Designing a minibinder against the flagellar chaperone FliS

A protein surface that mixes oily side chains with charged ones poses a chemical problem: a partner must cover the first kind without stranding the second away from water. Here that surface is a largely helical site on FliS, a flagellar secretion chaperone from Nitrospinota, and the partner is a 93-residue minibinder. Every structure and binding outcome described here is computed, not measured.

Target: MFPHRLHNEYRHNEVATSSQGKLIIMMYEGALKCTTLALEGIDSKDLVKKGTYINKTHDIINELSCALDIEKGGDVARKLESLYQFILHQLTLANVKSDRKALESIVNVLTTLMGAWKEILDDKVNNQTDNGQKNGATHSHKKITSRC

Starting binder: DEELRRLIREFRRRMRENAEEFRRRAKEEGIPPGWTRLAIAIVYFLAPYLLLGYLERRDNSRDLEEVVDEIVEEARDDLAVLLAELAAYFAPN

The binder's second helix runs along the target from Ile120 to Phe86, and its third helix lies by target Asp75 and Val76. Replacements always refer to the binder. Each mutant is made from, and compared with, the working design, meaning the best so far.

Does I42S help or hurt?

Result: It hurts predicted binding. Ile42, in the binder's second helix, rests against target Lys79 and Leu80. Serine keeps only the lysine contact and the binder shifts, probably because a small polar group covers this patch poorly.

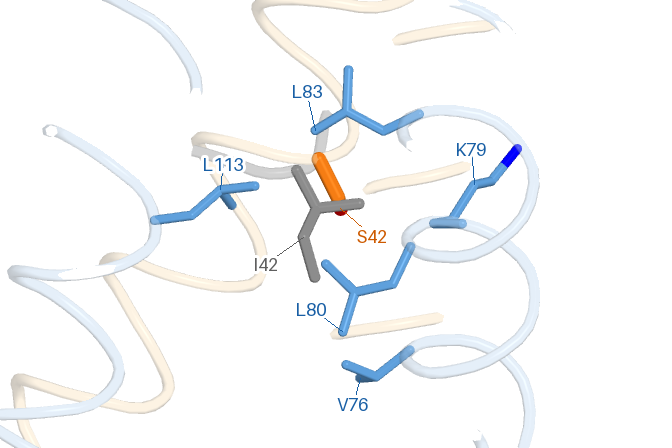
I42S, with the old side chain gray, the new one orange, and target residues including Lys79 and Leu80 blue. Each close-up shows one of several predicted models, with close polar atoms joined by dashes; the text follows the consensus of the predictions, so the two can differ.

Do L86Y and F90W together make this a weaker binder?

Result: Yes, weaker in the prediction. In the binder's third helix, Leu86 only grazes target Val76, and Phe90 has no lasting contact. Neither new ring engages the target steadily. The binder shifts and gains contacts elsewhere, so contacts alone do not explain the loss.

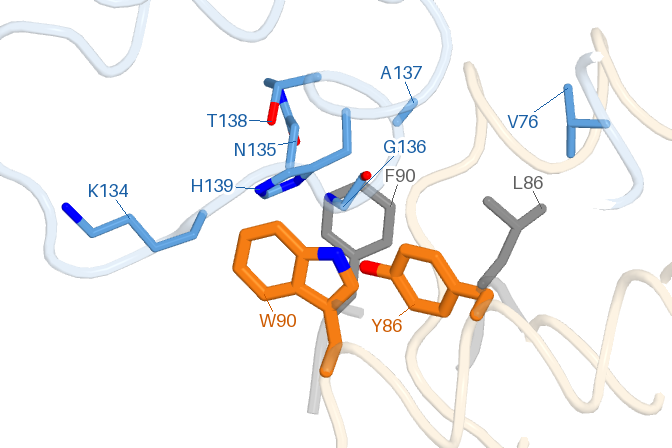
L86Y and F90W, with target Val76 and Lys134 through His139.

Does R37S damage the interface?

Result: No, predicted binding likely holds. Binder Arg37 lies against target Gly115 and Ala116, hydrogen-bonds to the Gly115 backbone and forms a salt bridge with Glu119. Serine still touches Ala116 and hydrogen-bonds to Glu119, while a new backbone hydrogen bond from binder Gly34 to target Asp123 may compensate. The working design keeps arginine.

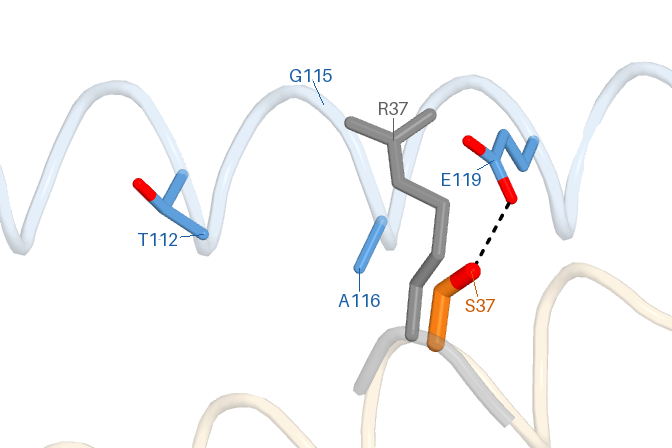
R37S, with target Gly115, Ala116 and Glu119.

After L38D, does the binder bind more or less avidly?

Result: Far less avidly, the prediction suggests. Binder Leu38 nestles against target Ala116, Trp117 and Ile120; with aspartate, no reliable bound arrangement emerges. A carboxylate here would presumably shed water without finding a polar partner.

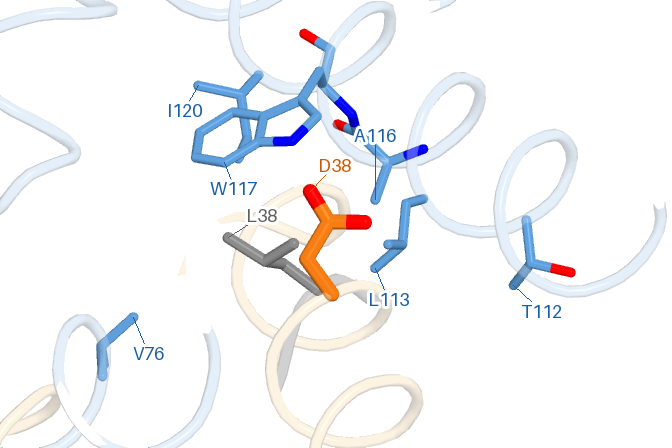
L38D overlaid on the working design's pose, with target Ala116, Trp117 and Ile120.

Does the mutant carrying G34R and A41D enhance binding?

Result: No, it greatly reduces predicted binding. Binder Gly34 skims target Ala116, Glu119 and Ile120, and binder Ala41 skims target Leu83, Thr112 and Leu113. With larger, charged residues at both, the binder cannot be placed confidently. Either replacement could be responsible.

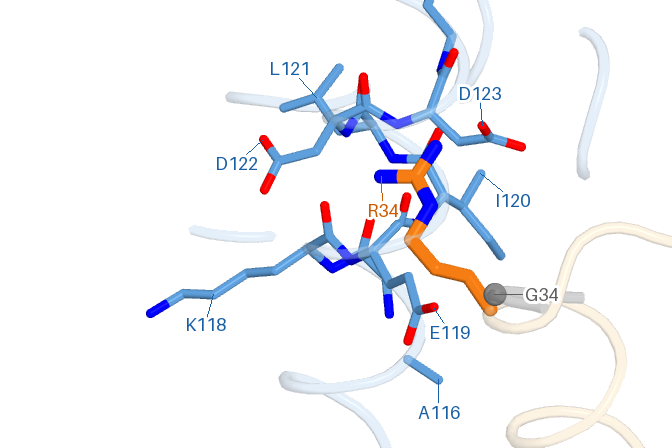
G34R overlaid on the working design's pose, with target Glu119, Ile120 and Asp123.

Does P33H help or hurt?

Result: Neither, as modelled. Binder Pro33 brushes target Glu119 and Asp123, whereas histidine leans on Glu119 and hydrogen-bonds to it. Competition from water may make that bond worth little. Proline stays.

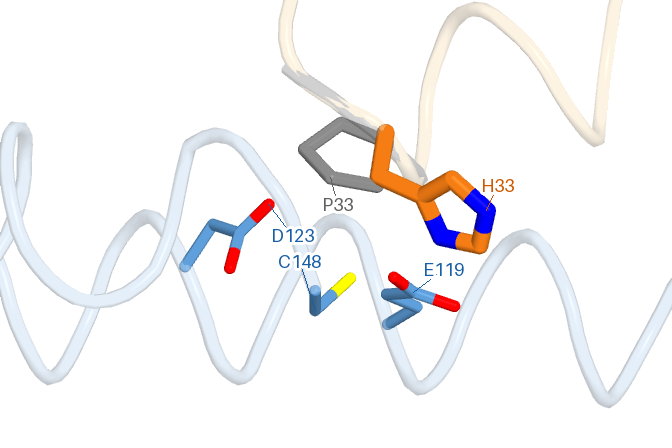
P33H, with target Glu119 and Asp123.

Does I42L make this a weaker binder?

Result: Yes, it is predicted to be weaker. Leucine keeps isoleucine's contacts with target Lys79 and Leu80 and adds Val76, but binder Leu46 loses touch with target Lys79. Since serine also does worse, isoleucine's particular branched shape may matter.

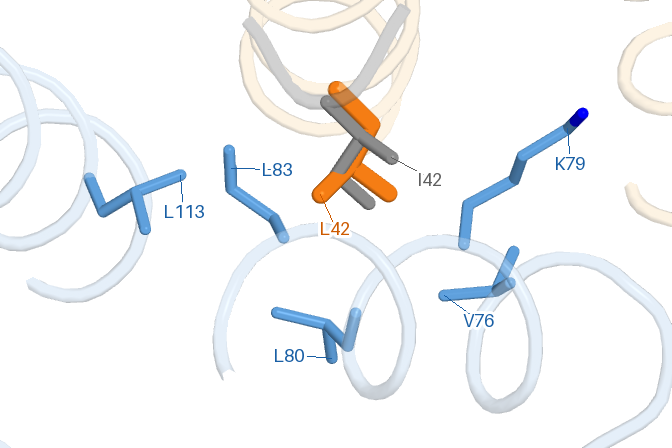
I42L, with target Val76, Lys79 and Leu80.

Does G34L damage the interface?

Result: Yes, predicted binding suffers badly. Glycine lies lightly against target Ala116, Glu119 and Ile120, and leucine leaves no dependable complex. The helices probably approach too closely for a bulky side chain, which also fits the earlier mutant containing G34R.

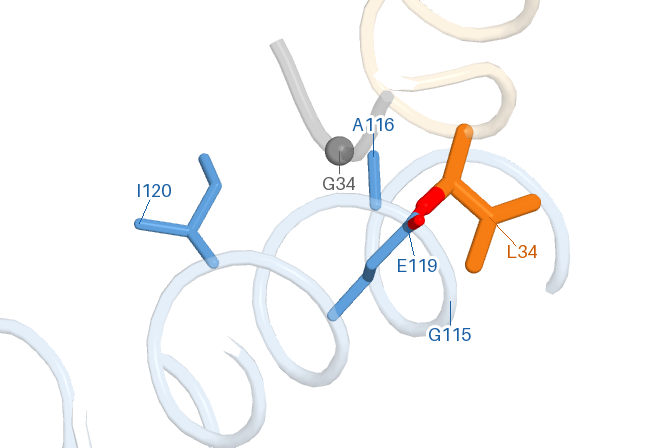
G34L, with target Ala116, Glu119 and Ile120.

After F45N, does the binder bind more or less avidly?

Result: More avidly, by prediction, and this becomes the working design. Binder Phe45 contacts target Leu83, Asn108, Val109 and Thr112; asparagine retains only Leu83 and Val109. However, binder Leu46 now reaches target Phe86, and binder Tyr49 reaches target Leu83 and Gln90. Removing the ring may let the helix settle, although the same gains accompany L86Y with F90W and cannot be the whole explanation.

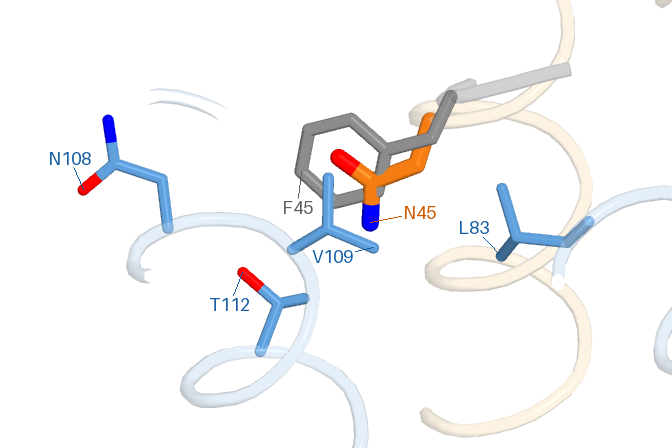
F45N, with target Leu83, Asn108, Val109 and Thr112.

Does the A41L mutant enhance binding?

Result: No, it sharply reduces computed binding. Binder Ala41 now sits against target Thr112, and leucine reaches Leu113 as well. The extra contact may reflect crowding in a space suited to a methyl group.

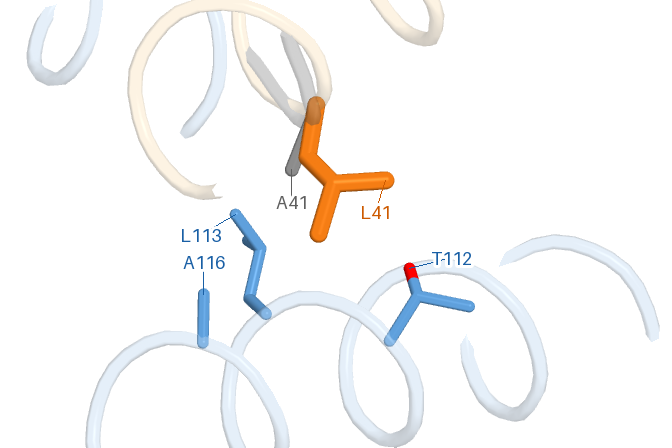
A41L, with target Thr112, Leu113 and Ala116.

Does G53D help or hurt?

Result: Neither, in the prediction. At this position in the binder's second helix, neither residue steadily touches the target, so the charge has no evident partner there. Glycine stays.

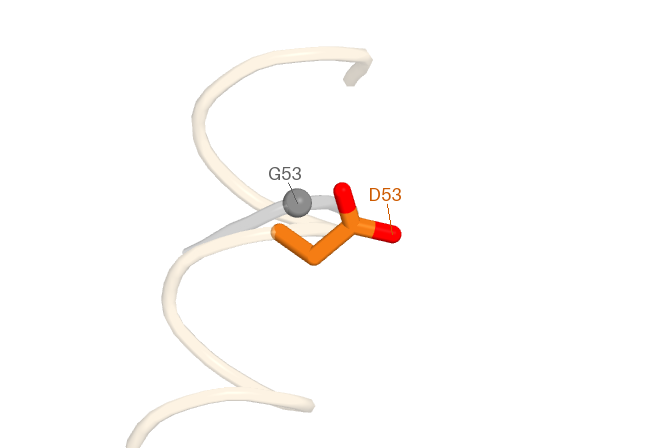
G53D, with no target residue near enough to draw.

Does N93E make this a weaker binder?

Result: No, modelled binding is essentially unchanged. The binder's last residue sits in a loop and makes no lasting target contact as either amide or acid. Asparagine is retained.

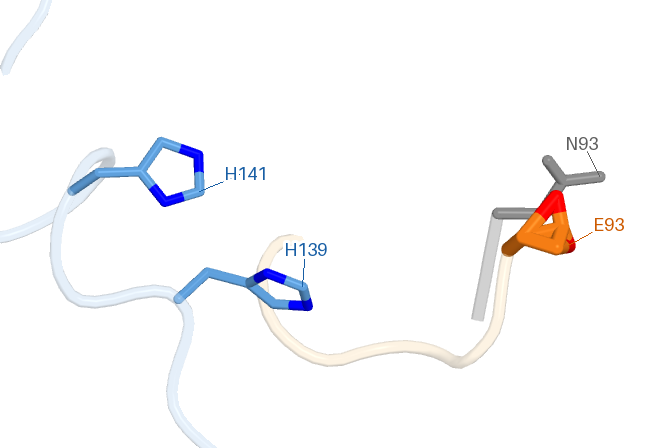
N93E, with target His139 and His141.

Do F11L and L82M together damage the interface?

Result: No, they are predicted to benefit binding, and both enter the working design. Position 11, in the binder's first helix, has no steady target contact before or after. In the third helix, Met82 keeps leucine's contacts with target Asp75 and Val76 and adds Lys79, perhaps through its longer, flexible chain.

The binder also shifts, and its Glu56 hydrogen-bonds to target His89. Binder Glu85 gains a salt bridge with target Arg78 and escapes the like charge of Asp75, but loses its hydrogen bond to the Val76 backbone. Binder Asp78, meanwhile, comes near that same negative charge. Neither replacement can be credited alone.

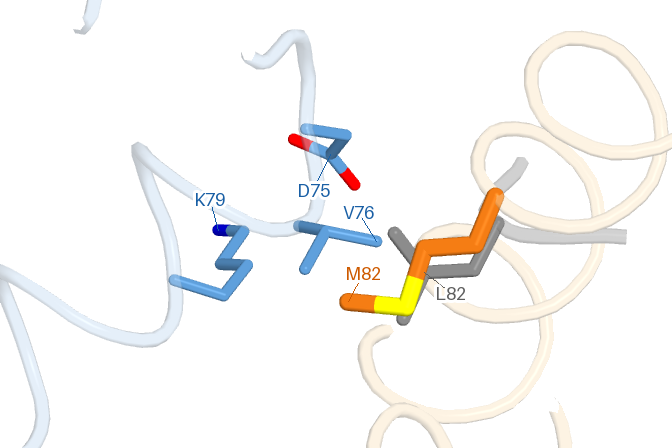
L82M, with target Asp75, Val76 and Lys79.

After L38E, does the binder bind more or less avidly?

Result: Much less avidly, as computed. Leucine's fit against target Ala116, Trp117 and Ile120 gives way to an uncertain placement. Glutamate is longer than aspartate, yet this nonpolar patch seems to reject both acids.

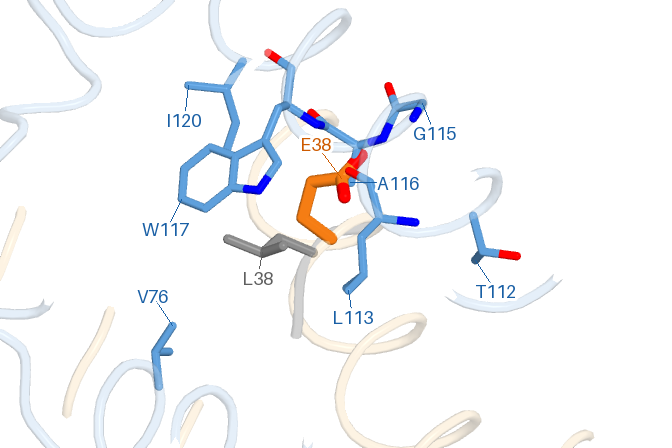
L38E overlaid on the working design's pose, with target Ala116, Trp117 and Ile120.

Does the mutant carrying I42H and F90M enhance binding?

Result: No, predicted binding falls steeply. Beforehand, binder Ile42 covers target Lys79 and Leu80, and binder Phe90 just brushes target His139; afterward, no trustworthy complex emerges. The polar histidine ring is the likelier cause, given the other replacements at 42, but its effect is not isolated.

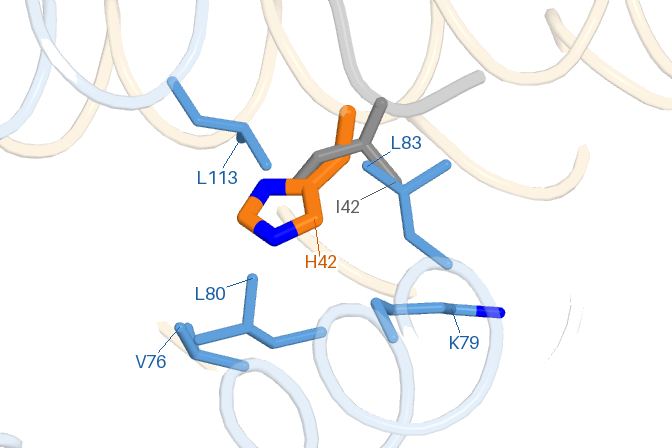
I42H, with target Lys79, Leu80 and Leu83.

Do P32M and L38V together help or hurt?

Result: They hurt predicted binding severely. Binder Pro32, in a loop, grazes target Asp123, while methionine lies against Asp123 and Asn135. Binder Val38 keeps leucine's target partners Ala116, Trp117 and Ile120, but the pose changes. Shorter valine may fit poorly, or losing proline may loosen the loop; the contacts do not settle it.

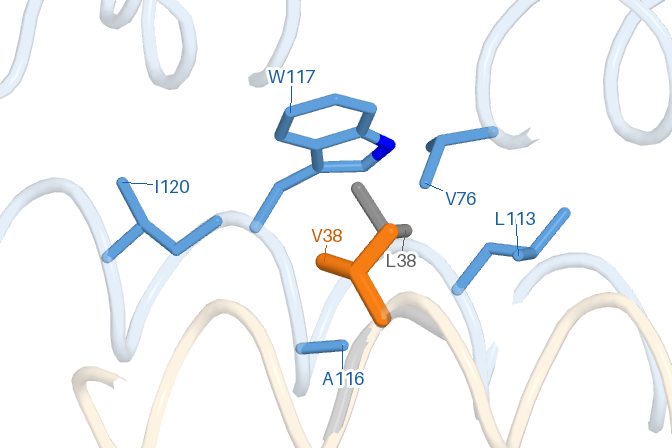
L38V, with target Ala116, Trp117 and Ile120.

Do D78S and A91K together make this a weaker binder?

Result: No, expected binding is about the same. Serine gives up binder Asp78's packing and salt bridge with target Lys79, but exchanges a like-charge approach to target Asp75 for a hydrogen bond, plausibly an even trade. Binder loop position 91 has no steady target contact either way. Neither replacement is kept.

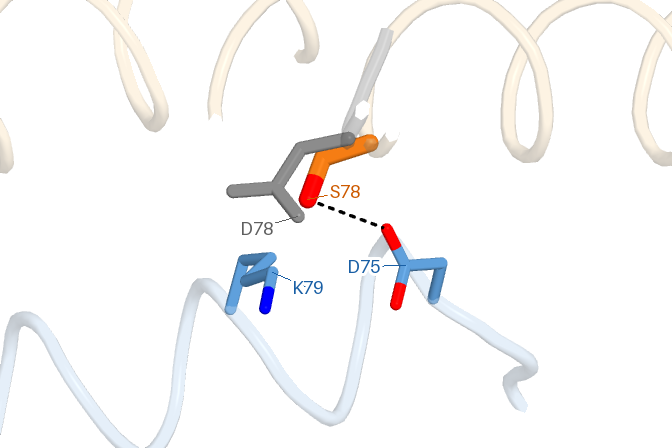
D78S, with target Asp75 and Lys79.

The best design overall carries F11L, F45N and L82M. It is predicted to bind far better than the start, with a confidently modelled interface.

Final binder: DEELRRLIRELRRRMRENAEEFRRRAKEEGIPPGWTRLAIAIVYNLAPYLLLGYLERRDNSRDLEEVVDEIVEEARDDLAVMLAELAAYFAPN

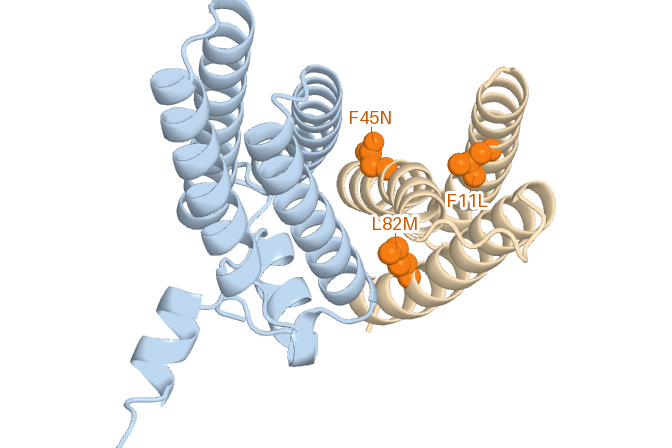
The final complex, with the target pale blue, the binder pale orange and the side chains changed by F11L, F45N and L82M as orange spheres.

The predictions favor a closely fitted, mostly nonpolar face on the binder's second helix: leucine at 38 for target Ala116, Trp117 and Ile120, and isoleucine at 42 for target Lys79 and Leu80. They favor small residues at binder positions 34 and 41, and asparagine over phenylalanine at 45, with binder Leu46 and Tyr49 covering target Leu83 and Phe86.

On the third helix, the favored design sets Met82, tested only alongside F11L, against target Asp75, Val76 and Lys79. Binder Arg37, Asp78 and Glu85 pair with target Glu119, Lys79 and Arg78 respectively, though the first two bridges appear replaceable by serine hydrogen bonds. The predictions argue against acids at binder position 38, bulk at 34 or 41, and reshaping the side chain at 42.